# Mutating an antibody Fv against acylphosphatase

The target is acylphosphatase from *Aminomonas paucivorans*: MDRKRPEPQLLCRRFLVEGRVQGVGFRRAGAEMARGLGLDGWIRNRGDRVEVLVQGAPEAVGAFARWLAQGPPWARVGCVKTWEEHPVPSGFCILPSVEEEDG

The starting Fv, numbered sequentially along each chain: VH: EVQLVESGGGLVQPDGSLRLSCAVSGYSVEEGYYWNWIRQTPGKGLEWVASVDIEGDPSYNPSVKGRITISRDGSKNTFYLQMNSLRAEDTAVYYCAKATPKDDSFSTDVWGQGTLVTVSS VL: DIQLTQSPSSLSASVGDRVTITCRASKSLKLLETNILNWYQQKPGRAPKLLIYANSKLQSGVPSRFSGSGSGTDFTLTISSLQPEDFATYYCQQELNRRLTFGQGTKVEIK

This is the structural model for those sequences.
């Protein structure tokens, strides 16, 4: 294999998606979108919200974030909160649902 | 045309168990956005019991949580209501129904004929 | 839980009358720009039938004499000219969250 320095400028961002976002196929659609964009991370339900983390090229993270504002056809996204996170292992998965944190 | 047919109703003893089935034709149970069980008692209105969504996640009325389980089986194109520890207040006509997305609503637009469950006292 | 209270509990009217049924919710039913409230008709021994969805949208096959209006917490089903086949009990129902609730029903009888 050629000795070549990888030049990825990876972003890792977490999102909390509020609105009518559960029971509308959001997690499956999000996983398909993330994999199609070559993103690592995970998606899950947290309480009544969808929580997702993506890591990858800035353009791909940006495209994913734009998709999140709409979601799948019957989602009605209200608020999307986002922040940077530390890098994560490769691969994208759907995680088990979790409860809201205390307070 | 989507059609829903309930079965499994009847007379049951207190603390008994019963499984209701809803056979679905004209639509895949795995493609429906919400499959509902809704019950009705004489003189009281309609009461939602449970739903299973397109991702397979159940939701329950708090009054029945812990005693009732909703599930679906794509191979039989059927969804179920398992009822345990039955009480007199569970006596009702049980409808299965489908909610369909339209214009920001998941309205319940297809209903079965209903099946009577009687818990003897 | 979102409670729905219908008024009146029953009414008598003549064929041709304008009939109005109200439904009041304990919380706003507005999701973005849409009010997530449905209306059903039920005749004795029959399953409920959807009339109105999303507050004001007429279900396919439902006569145009039926209409829904209102916003937030206060909603109205109107039958502009009552017909003999409209004798039934009417229910409002919310599905704003994944915990559906119904009003107690309004029975419409012919005078």
């Amino acid at each position: 294999m050629d000795r070549k320095r990888p030049e990825p400028q990876l972003l890792c961002r977490r999102f909390l998606v509020e609105g009518r976002v559960q029971g509308v196929g959001f997690r499956r659609a999000g996983a398909e979108m993330a994999r199609g964009l070559g993103l690592d991370g995970w998606i899950r339900n947290r309480g009544d919200r969808v929580e997702v983390l993506v890591q990858g090229a800035p353009e791909a993270v940006g495209a994913f974030a734009r998709w999140l504002a709409q979601g799948p056809p019957w989602a009605r996204v209200g608020c999307v909160k986002t922040w940077e996170e530390h890098p994560v292992p490769s691969g994208f998965c759907i995680l088990p649902s979790v409860e809201e944190e205390d307070g | 045309e989507v059609q829903l047919v309930e079965s499994g109703g009847g007379l049951v003893q207190p603390d008994g168990s019963l499984r209701l089935s809803c056979a679905v034709s004209g639509y895949s149970v795995e493609e429906g956005y919400y499959w509902n069980w809704i019950r009705q008692t004489p003189g009281k209105g309609l009461e939602w019991v449970a739903s299973v969504d397109i991702e397979g996640d159940p939701s329950y009325n708090p009054s029945v949580k812990g005693r009732i389980t909703i599930s679906r089986d794509g191979s039989k194109n059927t969804f179920y209501l398992q009822m345990n520890s039955l009480r007199a207040e569970d006596t009702a006509v049980y409808y299965c129904a489908k909610a369909t997305p339209k214009d920001d609503s998941f309205s319940t637009d297809v209903w079965g004929q209903g099946t009577l469950v009687t818990v003897s006292s | 839980d979102i409670q729905l209270t219908q008024s009146p509990s029953s009414l008598s009217a003549s064929v041709g009358d304008r009939v109005t049924i109200t439904c009041r919710a304990s919380k706003s039913l507005k999701l973005l720009e849409t009010n997530i409230l449905n209306w059903y008709q039920q005749k004795p021994g029959r399953a409920p039938k959807l009339l109105i969805y999303a507050n004001s949208k007429l279900q396919s096959g439902v006569p145009s004499r039926f209409s829904g209006s209102g916003s937030g917490t206060d909603f109205t089903l109107t039958i502009s000219s009552l017909q003999p086949e409209d004798f039934a009990t009417y229910y409002c129902q919310q599905e704003l969250n994944r915990r559906l609730t119904f009003g107690q029903g309004t029975k419409v009888e012919i005078k």

Every structure and binding outcome here is a computational prediction rather than a measurement.

## CDR-H2 and CDR-L1

Does mutating VH isoleucine 54 to valine, together with VL leucine 31 to tryptophan, improve binding? No, predicted binding is far worse, so the starting design remains the current lead. VH Ile54 only grazes the target's Gly23, Val24, Gly25 and Arg28, while VL Leu31 rests against target Arg20 and Arg76. Tryptophan may be too bulky there, but the candidate has no reliable pose and the two mutations could share the blame.

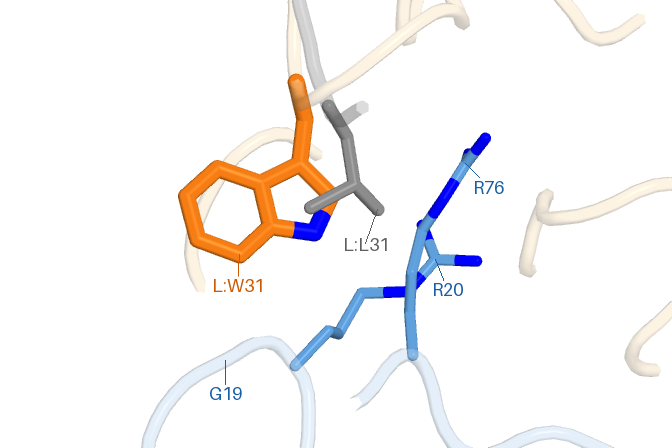
VL leucine 31 to tryptophan, with the old side chain in gray, the new one in orange and target Gly19, Arg20 and Arg76 in blue. Here and below, any dashes link polar atoms that lie close in one sampled model; the text follows the consensus of the predictions, so the two can differ.

What happens to affinity when VH glutamate 55 becomes histidine? Predicted affinity falls sharply. Glu55 lies against target Gly25 and Arg27, and holds Arg27 through both a salt bridge and a hydrogen bond to its backbone. Histidine lacks the negative charge suited to this spot, which probably explains why no convincing complex forms.

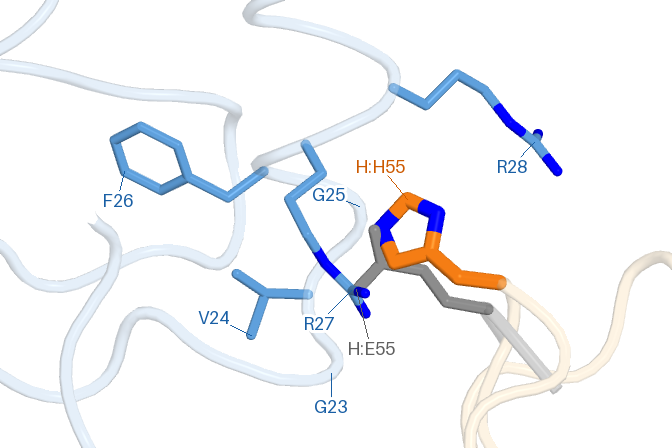
VH glutamate 55 to histidine, beside the target stretch from Gly23 to Arg28.

Is VH isoleucine 54 to valine, on its own, a gain? No, it loses a great deal of predicted binding. Removing a single methylene group leaves the binding pose uncertain, so this mutation could account for the first result without the tryptophan. Ile54's faint contacts do not explain so large an effect.

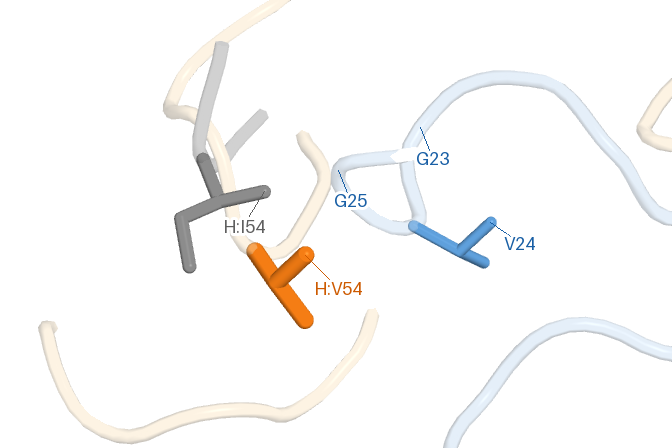
VH isoleucine 54 to valine, near target Gly23, Val24 and Gly25.

## Around the target's Gly23 and Trp74

Which way do VH tyrosine 33 to aspartate and VH lysine 102 to histidine push affinity? Far down, in the prediction, with no settled pose. Tyr33 in CDR-H1 leans on target Val24 and Trp74, and Lys102 in CDR-H3 just brushes Trp74. A charged aspartate seems a poor match for those hydrophobic neighbors, though its effect is not separated from the histidine's.

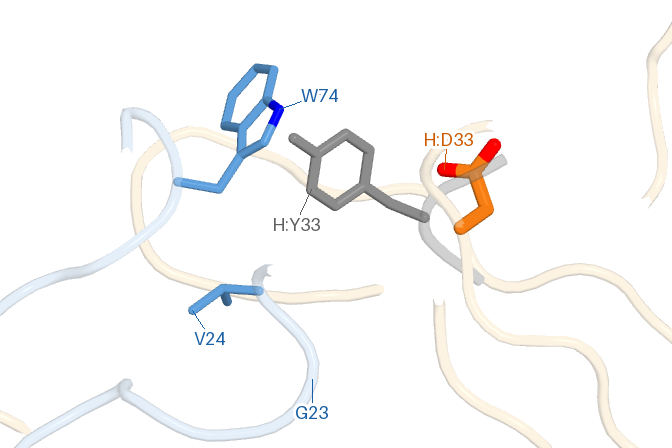
VH tyrosine 33 to aspartate, with target Gly23, Val24 and Trp74.

How does a candidate with VH aspartate 53 to glutamate and VL arginine 98 to lysine fare? It is predicted to fare better and becomes the current lead. Both mutations preserve charge while changing reach. VH Asp53 only sits against target Gly23, whereas the longer Glu53 also forms a salt bridge with Arg27. VL Arg98 skims target Gln22 and Gly23, whereas Lys98 hydrogen bonds to Gln22.

Elsewhere, VH Asp57 gains a hydrogen bond to target Ser97, VH Tyr34 loses its bond to the target's Gly23 backbone, and VH Phe106 leaves target Trp74. The new polar contacts plausibly outweigh those losses, and both mutations carry forward.

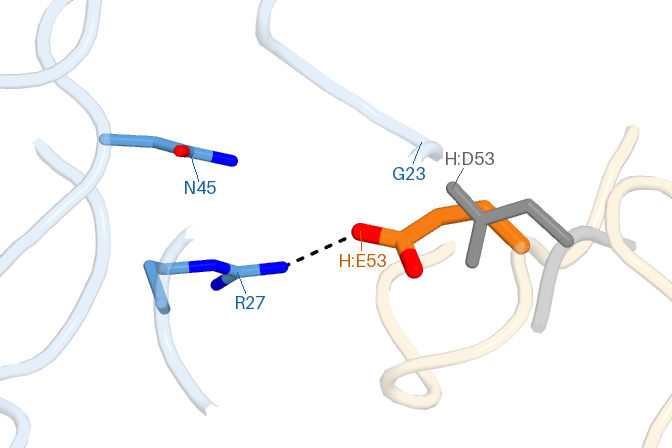
VH aspartate 53 to glutamate, with target Gly23, Arg27 and Asn45.

Does binding go down when VH tyrosines 33 and 34 both become histidine? Yes, modelled binding weakens. At VH 34 the change looks tolerable: tyrosine and histidine both contact target Gly23, and the backbone hydrogen bond simply shifts from Gln22 to Gly23. VH His33, however, gives up the packing on target Val24 and Trp74 with nothing in return, making it the likelier culprit.

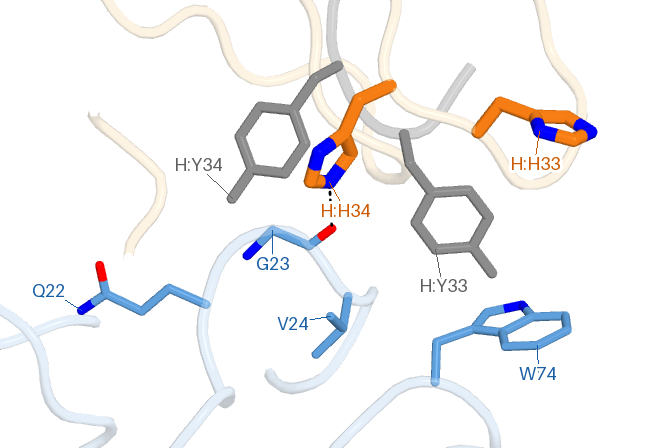
VH tyrosines 33 and 34 to histidine, with target Gln22, Gly23, Val24 and Trp74.

## CDR-H3 and its neighboring loops

Do VH aspartate 104 to arginine and VH phenylalanine 106 to methionine help? No, the candidate is predicted to bind worse. Asp104 forms a salt bridge with target Arg76, and Arg104 instead puts one positive charge beside another. Phe106 presses on target Arg20 and Val24, which methionine hardly reaches. Either change could hurt, and a new salt bridge from VL Glu95 to target Arg20 apparently does not compensate.

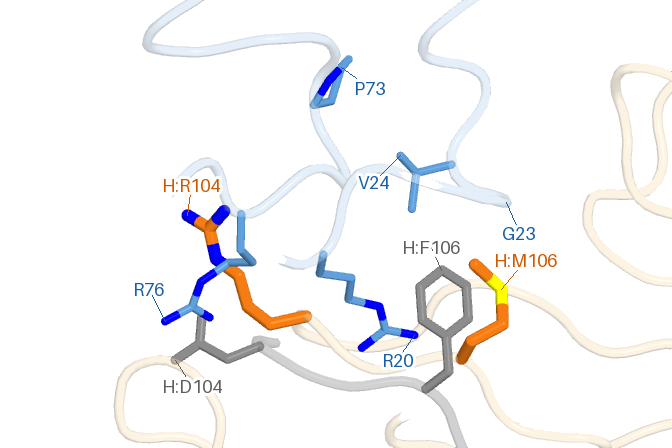
VH aspartate 104 to arginine and phenylalanine 106 to methionine, with target Arg20, Val24 and Arg76 among the residues drawn.

How does affinity respond to VH isoleucine 54 to lysine plus VL leucine 32 to phenylalanine? Predicted affinity drops steeply, and the Fv cannot be placed with confidence. Lysine brings a positive charge close to target Arg28, at a position where even valine fares badly. Phenylalanine may also crowd the spot where VL Leu32 meets target Arg76.

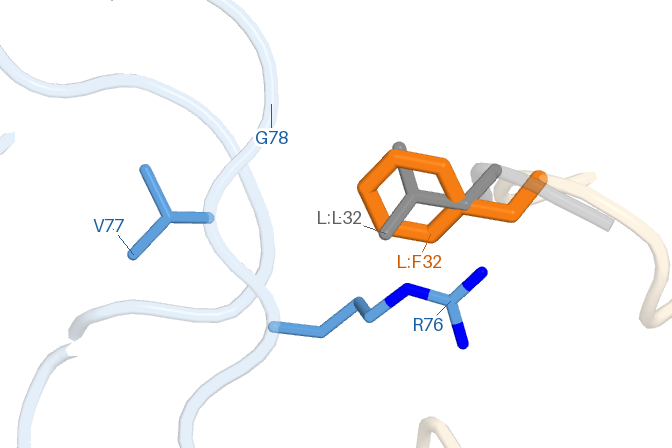
VL leucine 32 to phenylalanine, next to target Arg76, Val77 and Gly78.

Is there a gain from VH aspartate 103 to serine with VL isoleucine 36 to phenylalanine? No, there is a large predicted loss and no dependable pose. VH Asp103 hydrogen bonds to target Arg76 through its own backbone, which serine could also do, and VL Ile36 only grazes target Arg20. These contacts offer little explanation, though lost negative charge or added bulk might matter.

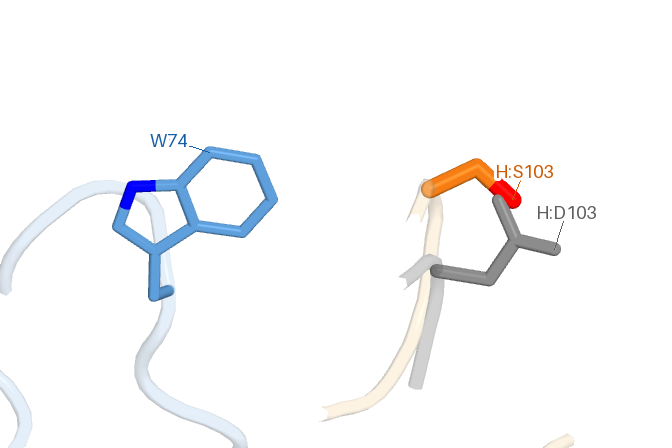
VH aspartate 103 to serine, shown with target Trp74.

Do VH aspartate 57 to isoleucine and VH proline 101 to isoleucine move affinity up or down? Computed affinity goes far down, and no clear pose emerges. Asp57 makes a salt bridge with target Arg27 and hydrogen bonds with Asn45 and Ser97, none of which a hydrocarbon side chain can supply. Replacing Pro101 also removes a rigid ring that sits against target Trp74, so both changes are suspect.

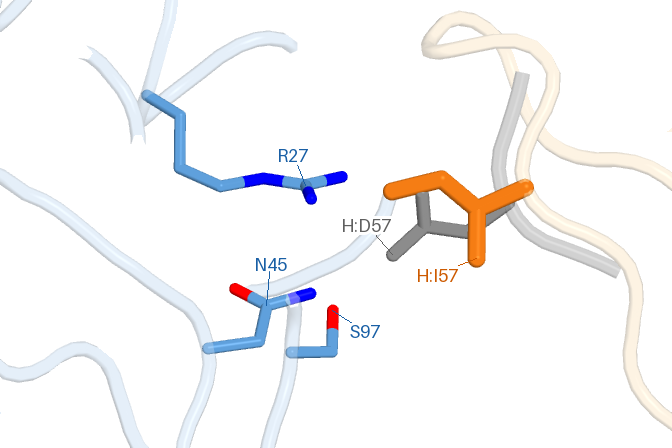
VH aspartate 57 to isoleucine, laid onto the current lead's pose with target Arg27, Asn45 and Ser97.

## CDR-H1 and the target's Gln22 to Val24 loop

How does VH tyrosine 33 to histidine fare when paired with VH tyrosine 34 to valine? It fares worse in the prediction. This time His33 keeps contact with target Trp74, though not Val24. The short VH Val34 loses both Tyr34's packing on target Gly23 and its hydrogen bond to the Gln22 backbone. VH Glu55 also drops a bond to the target's Phe26 backbone, suggesting a looser hold on this whole stretch.

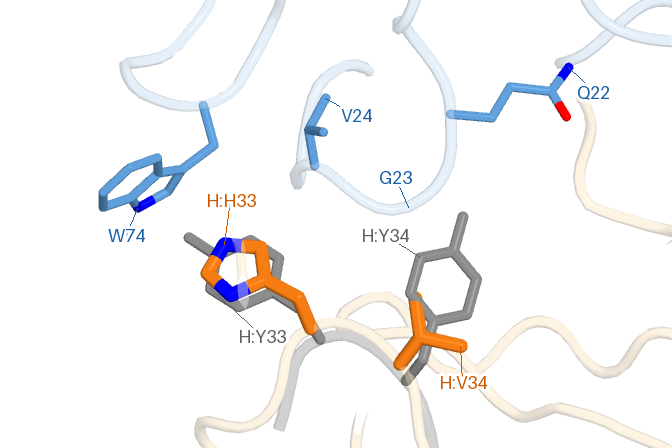
VH tyrosine 33 to histidine and tyrosine 34 to valine, with target Gln22, Gly23, Val24 and Trp74.

Does binding fall with VH tyrosine 34 to glycine and VH proline 101 to threonine? Yes, predicted binding falls a long way, leaving no trustworthy pose. Glycine removes the side chain that meets target Gln22 and Gly23, and threonine replaces the proline against target Trp74. Both may also make their loops more flexible, but their contributions cannot be told apart.

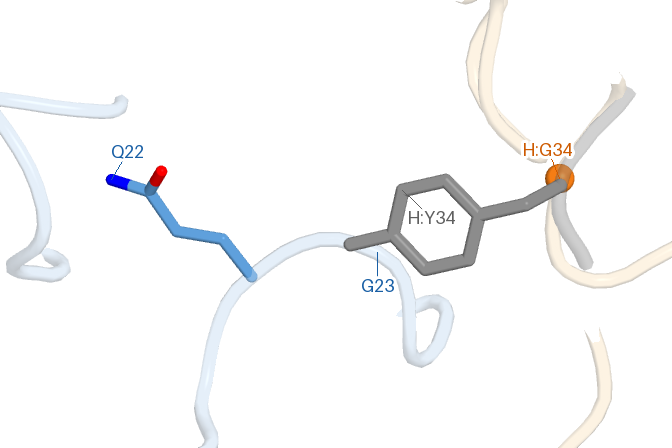
VH tyrosine 34 to glycine, laid onto the current lead's pose beside target Gln22 and Gly23.

Does VH tyrosine 33 to serine make the Fv bind better? Yes, predicted binding goes up, and this candidate takes over as the current lead. Ser33 trades the ring's packing on target Val24 and Trp74 for a hydrogen bond to the Gly23 backbone. VH Ile54 now settles against target Gly23 and Val24, and VH Asp103 gains a backbone hydrogen bond to target Arg20, although VH Glu53 slips off Gly23.

A small, neutral hydroxyl side chain seems to let the target loop nestle closer. That would fit the earlier candidates too, since histidine is still bulky and aspartate is charged.

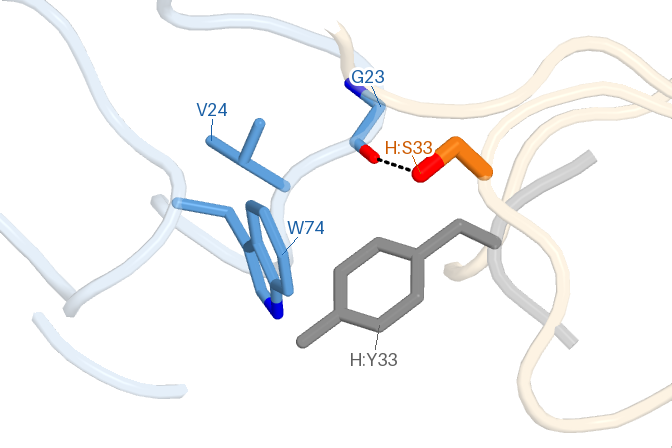
VH tyrosine 33 to serine, with target Gly23, Val24 and Trp74.

## Beside the target's Arg20 and Arg76

What do VH proline 58 to lysine and VH aspartate 104 to glycine do to affinity? Predicted affinity rises, and both mutations join the current lead. Neither residue at VH 58 makes lasting contact with the target. VH Asp104, which by now only brushes target Arg20 and Arg76, gives way to a glycine whose backbone hydrogen bonds to Arg20.

The backbone bonds to target Arg20 are reshuffled, with VH Asp103 and Ser105 losing theirs and VL Glu95 gaining one. VH Ser33 also reaches target Trp74, while VH Ile54 leaves Val24. Glycine's flexibility may help CDR-H3 fit, but an indirect contribution from VH Lys58 cannot be excluded.

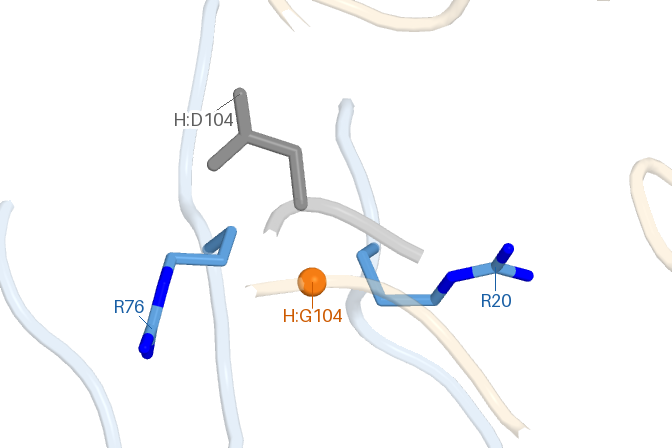
VH aspartate 104 to glycine, with target Arg20 and Arg76.

Does VL leucine 32 to lysine count as a gain? No, it loses much of the predicted binding, and the pose becomes unreliable. Leu32 fits against target Arg76 and Gly78. Lysine swaps that compact hydrophobic contact for a positive charge beside an arginine, so repulsion is a likely cause.

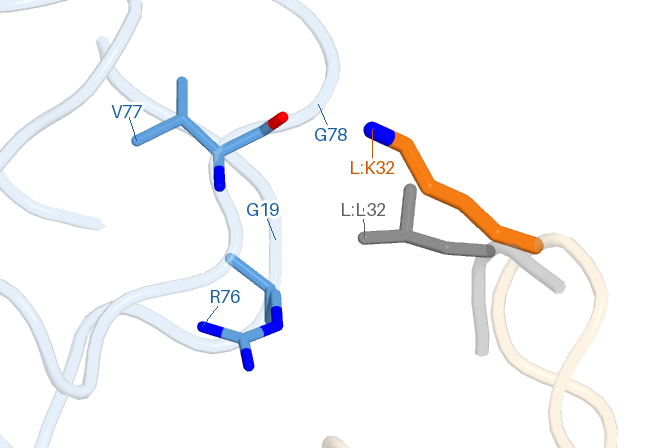
VL leucine 32 to lysine, laid onto the current lead's pose near target Arg76, Val77 and Gly78.

## The loops facing the target's Gly23 and Arg20

Which way does reverting VH serine 33 to tyrosine push affinity? Down, according to the prediction. Tyr33 again covers target Val24 and Trp74, but Ser33's hydrogen bond to the Gly23 backbone disappears, as does VH Ile54's packing on Gly23. New contacts from VH Glu55 to the target's Gly25 backbone and from VL Lys98 to target Gln22 seem not to make up for it. Serine is thus favored over tyrosine in two backgrounds.

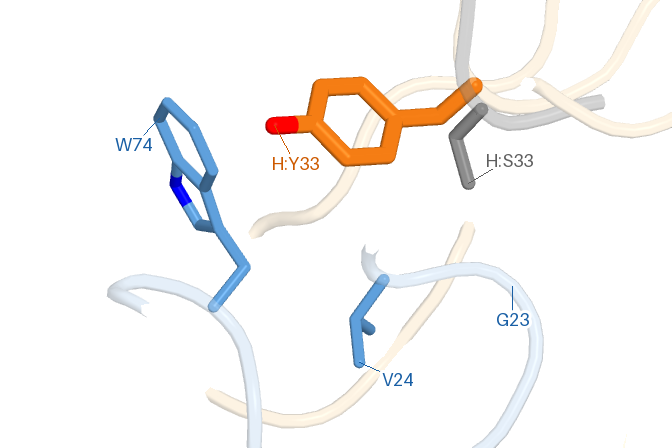
VH serine 33 to tyrosine, with target Gly23, Val24 and Trp74.

How does VH serine 33 to tyrosine fare alongside VL lysine 98 to serine? It is predicted to fare far worse than the current lead. Tyr33 makes the same trade as before, and VH Gly104 loses its bond to target Arg20. VL Lys98 hydrogen bonds to target Gln22 and the Gly47 backbone, whereas the short Ser98 holds on to neither. The drop exceeds that from the tyrosine alone, which suggests that the lysine matters in its own right.

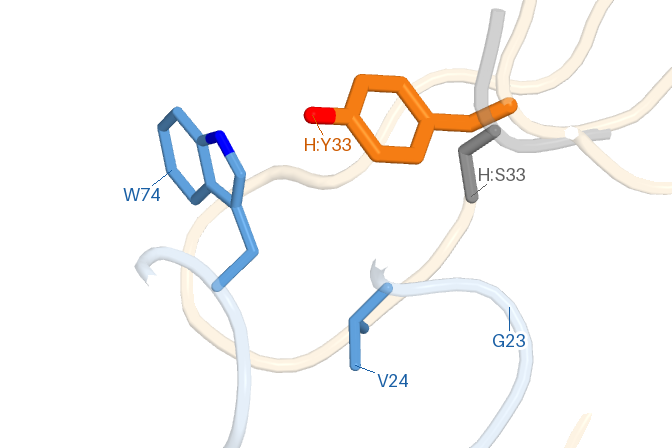
VH serine 33 to tyrosine in the candidate also carrying VL Ser98, with target Gly23, Val24 and Trp74.

Does binding go down with VH glutamate 53 to aspartate and VH glycine 104 to asparagine? Yes, modelled binding drops heavily, and no firm pose is found. Aspartate is probably too short to keep Glu53's salt bridge with target Arg27, which it also lacks in the starting design. Asparagine may restrict the backbone shape that lets VH Gly104 bond to target Arg20. The two effects cannot be separated.

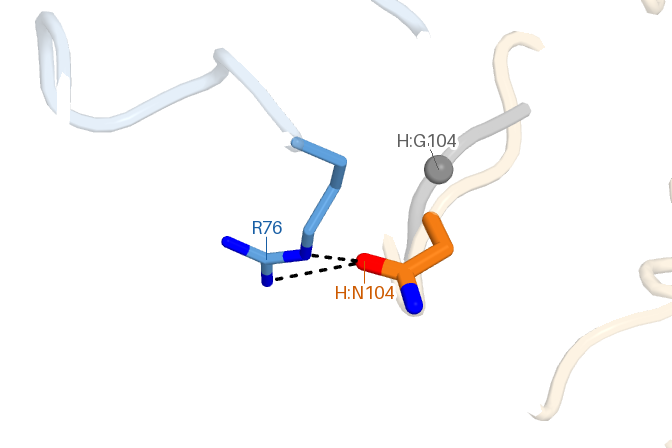
VH glycine 104 to asparagine, near target Arg76.

## What this target wants

The best design carries VH Ser33, Glu53, Lys58 and Gly104 with VL Lys98. It has a confidently modelled interface and is predicted to bind far better than the starting Fv.

Its sequence is: VH: EVQLVESGGGLVQPDGSLRLSCAVSGYSVEEGSYWNWIRQTPGKGLEWVASVEIEGDKSYNPSVKGRITISRDGSKNTFYLQMNSLRAEDTAVYYCAKATPKDGSFSTDVWGQGTLVTVSS VL: DIQLTQSPSSLSASVGDRVTITCRASKSLKLLETNILNWYQQKPGRAPKLLIYANSKLQSGVPSRFSGSGSGTDFTLTISSLQPEDFATYYCQQELNKRLTFGQGTKVEIK

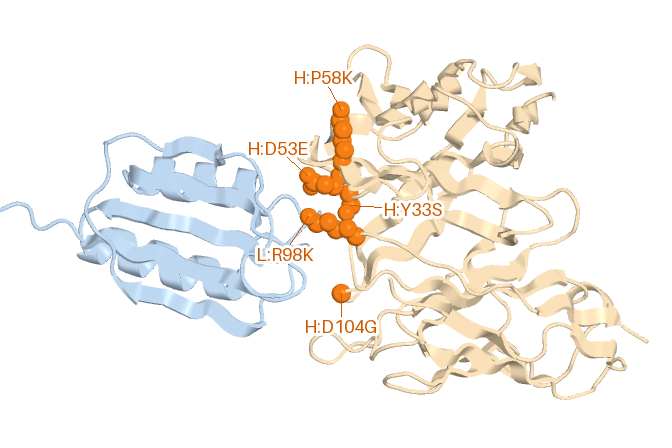
The whole final complex, with the target in pale blue, the binder in pale orange and side chains that differ from the start as orange spheres.

The predictions favor an acidic CDR-H2 around target Arg27. VH Glu53, Glu55 and Asp57 all form salt bridges with it. Glu55 also bonds to the target backbone from Phe26 to Arg28, and Asp57 to target Asn45 and Ser97.

Around target Gly23, they favor a close fit: a small hydrogen-bonding serine at VH 33, a ring at VH 34 and isoleucine at VH 54. VL 98 suits a lysine long enough to reach target Gln22 and Gly47.

On the other flank, target Arg20 takes a backbone hydrogen bond from VH Gly104 and a salt bridge from VL Glu95. Hydrophobic side chains complete the fit, with VH Phe106 and VL Leu31 on target Arg20, VL Leu32 on target Arg76 and Gly78, and VH Pro101 on target Trp74.

The predictions argue against new positive charges beside the target's arginines, removing the CDR-H2 acids, shortening VH Ile54 or VL Lys98, and putting a bulky ring at VH 33. Larger aromatics in CDR-L1 and replacements for VH Pro101 also look risky, though those appear only in paired mutations.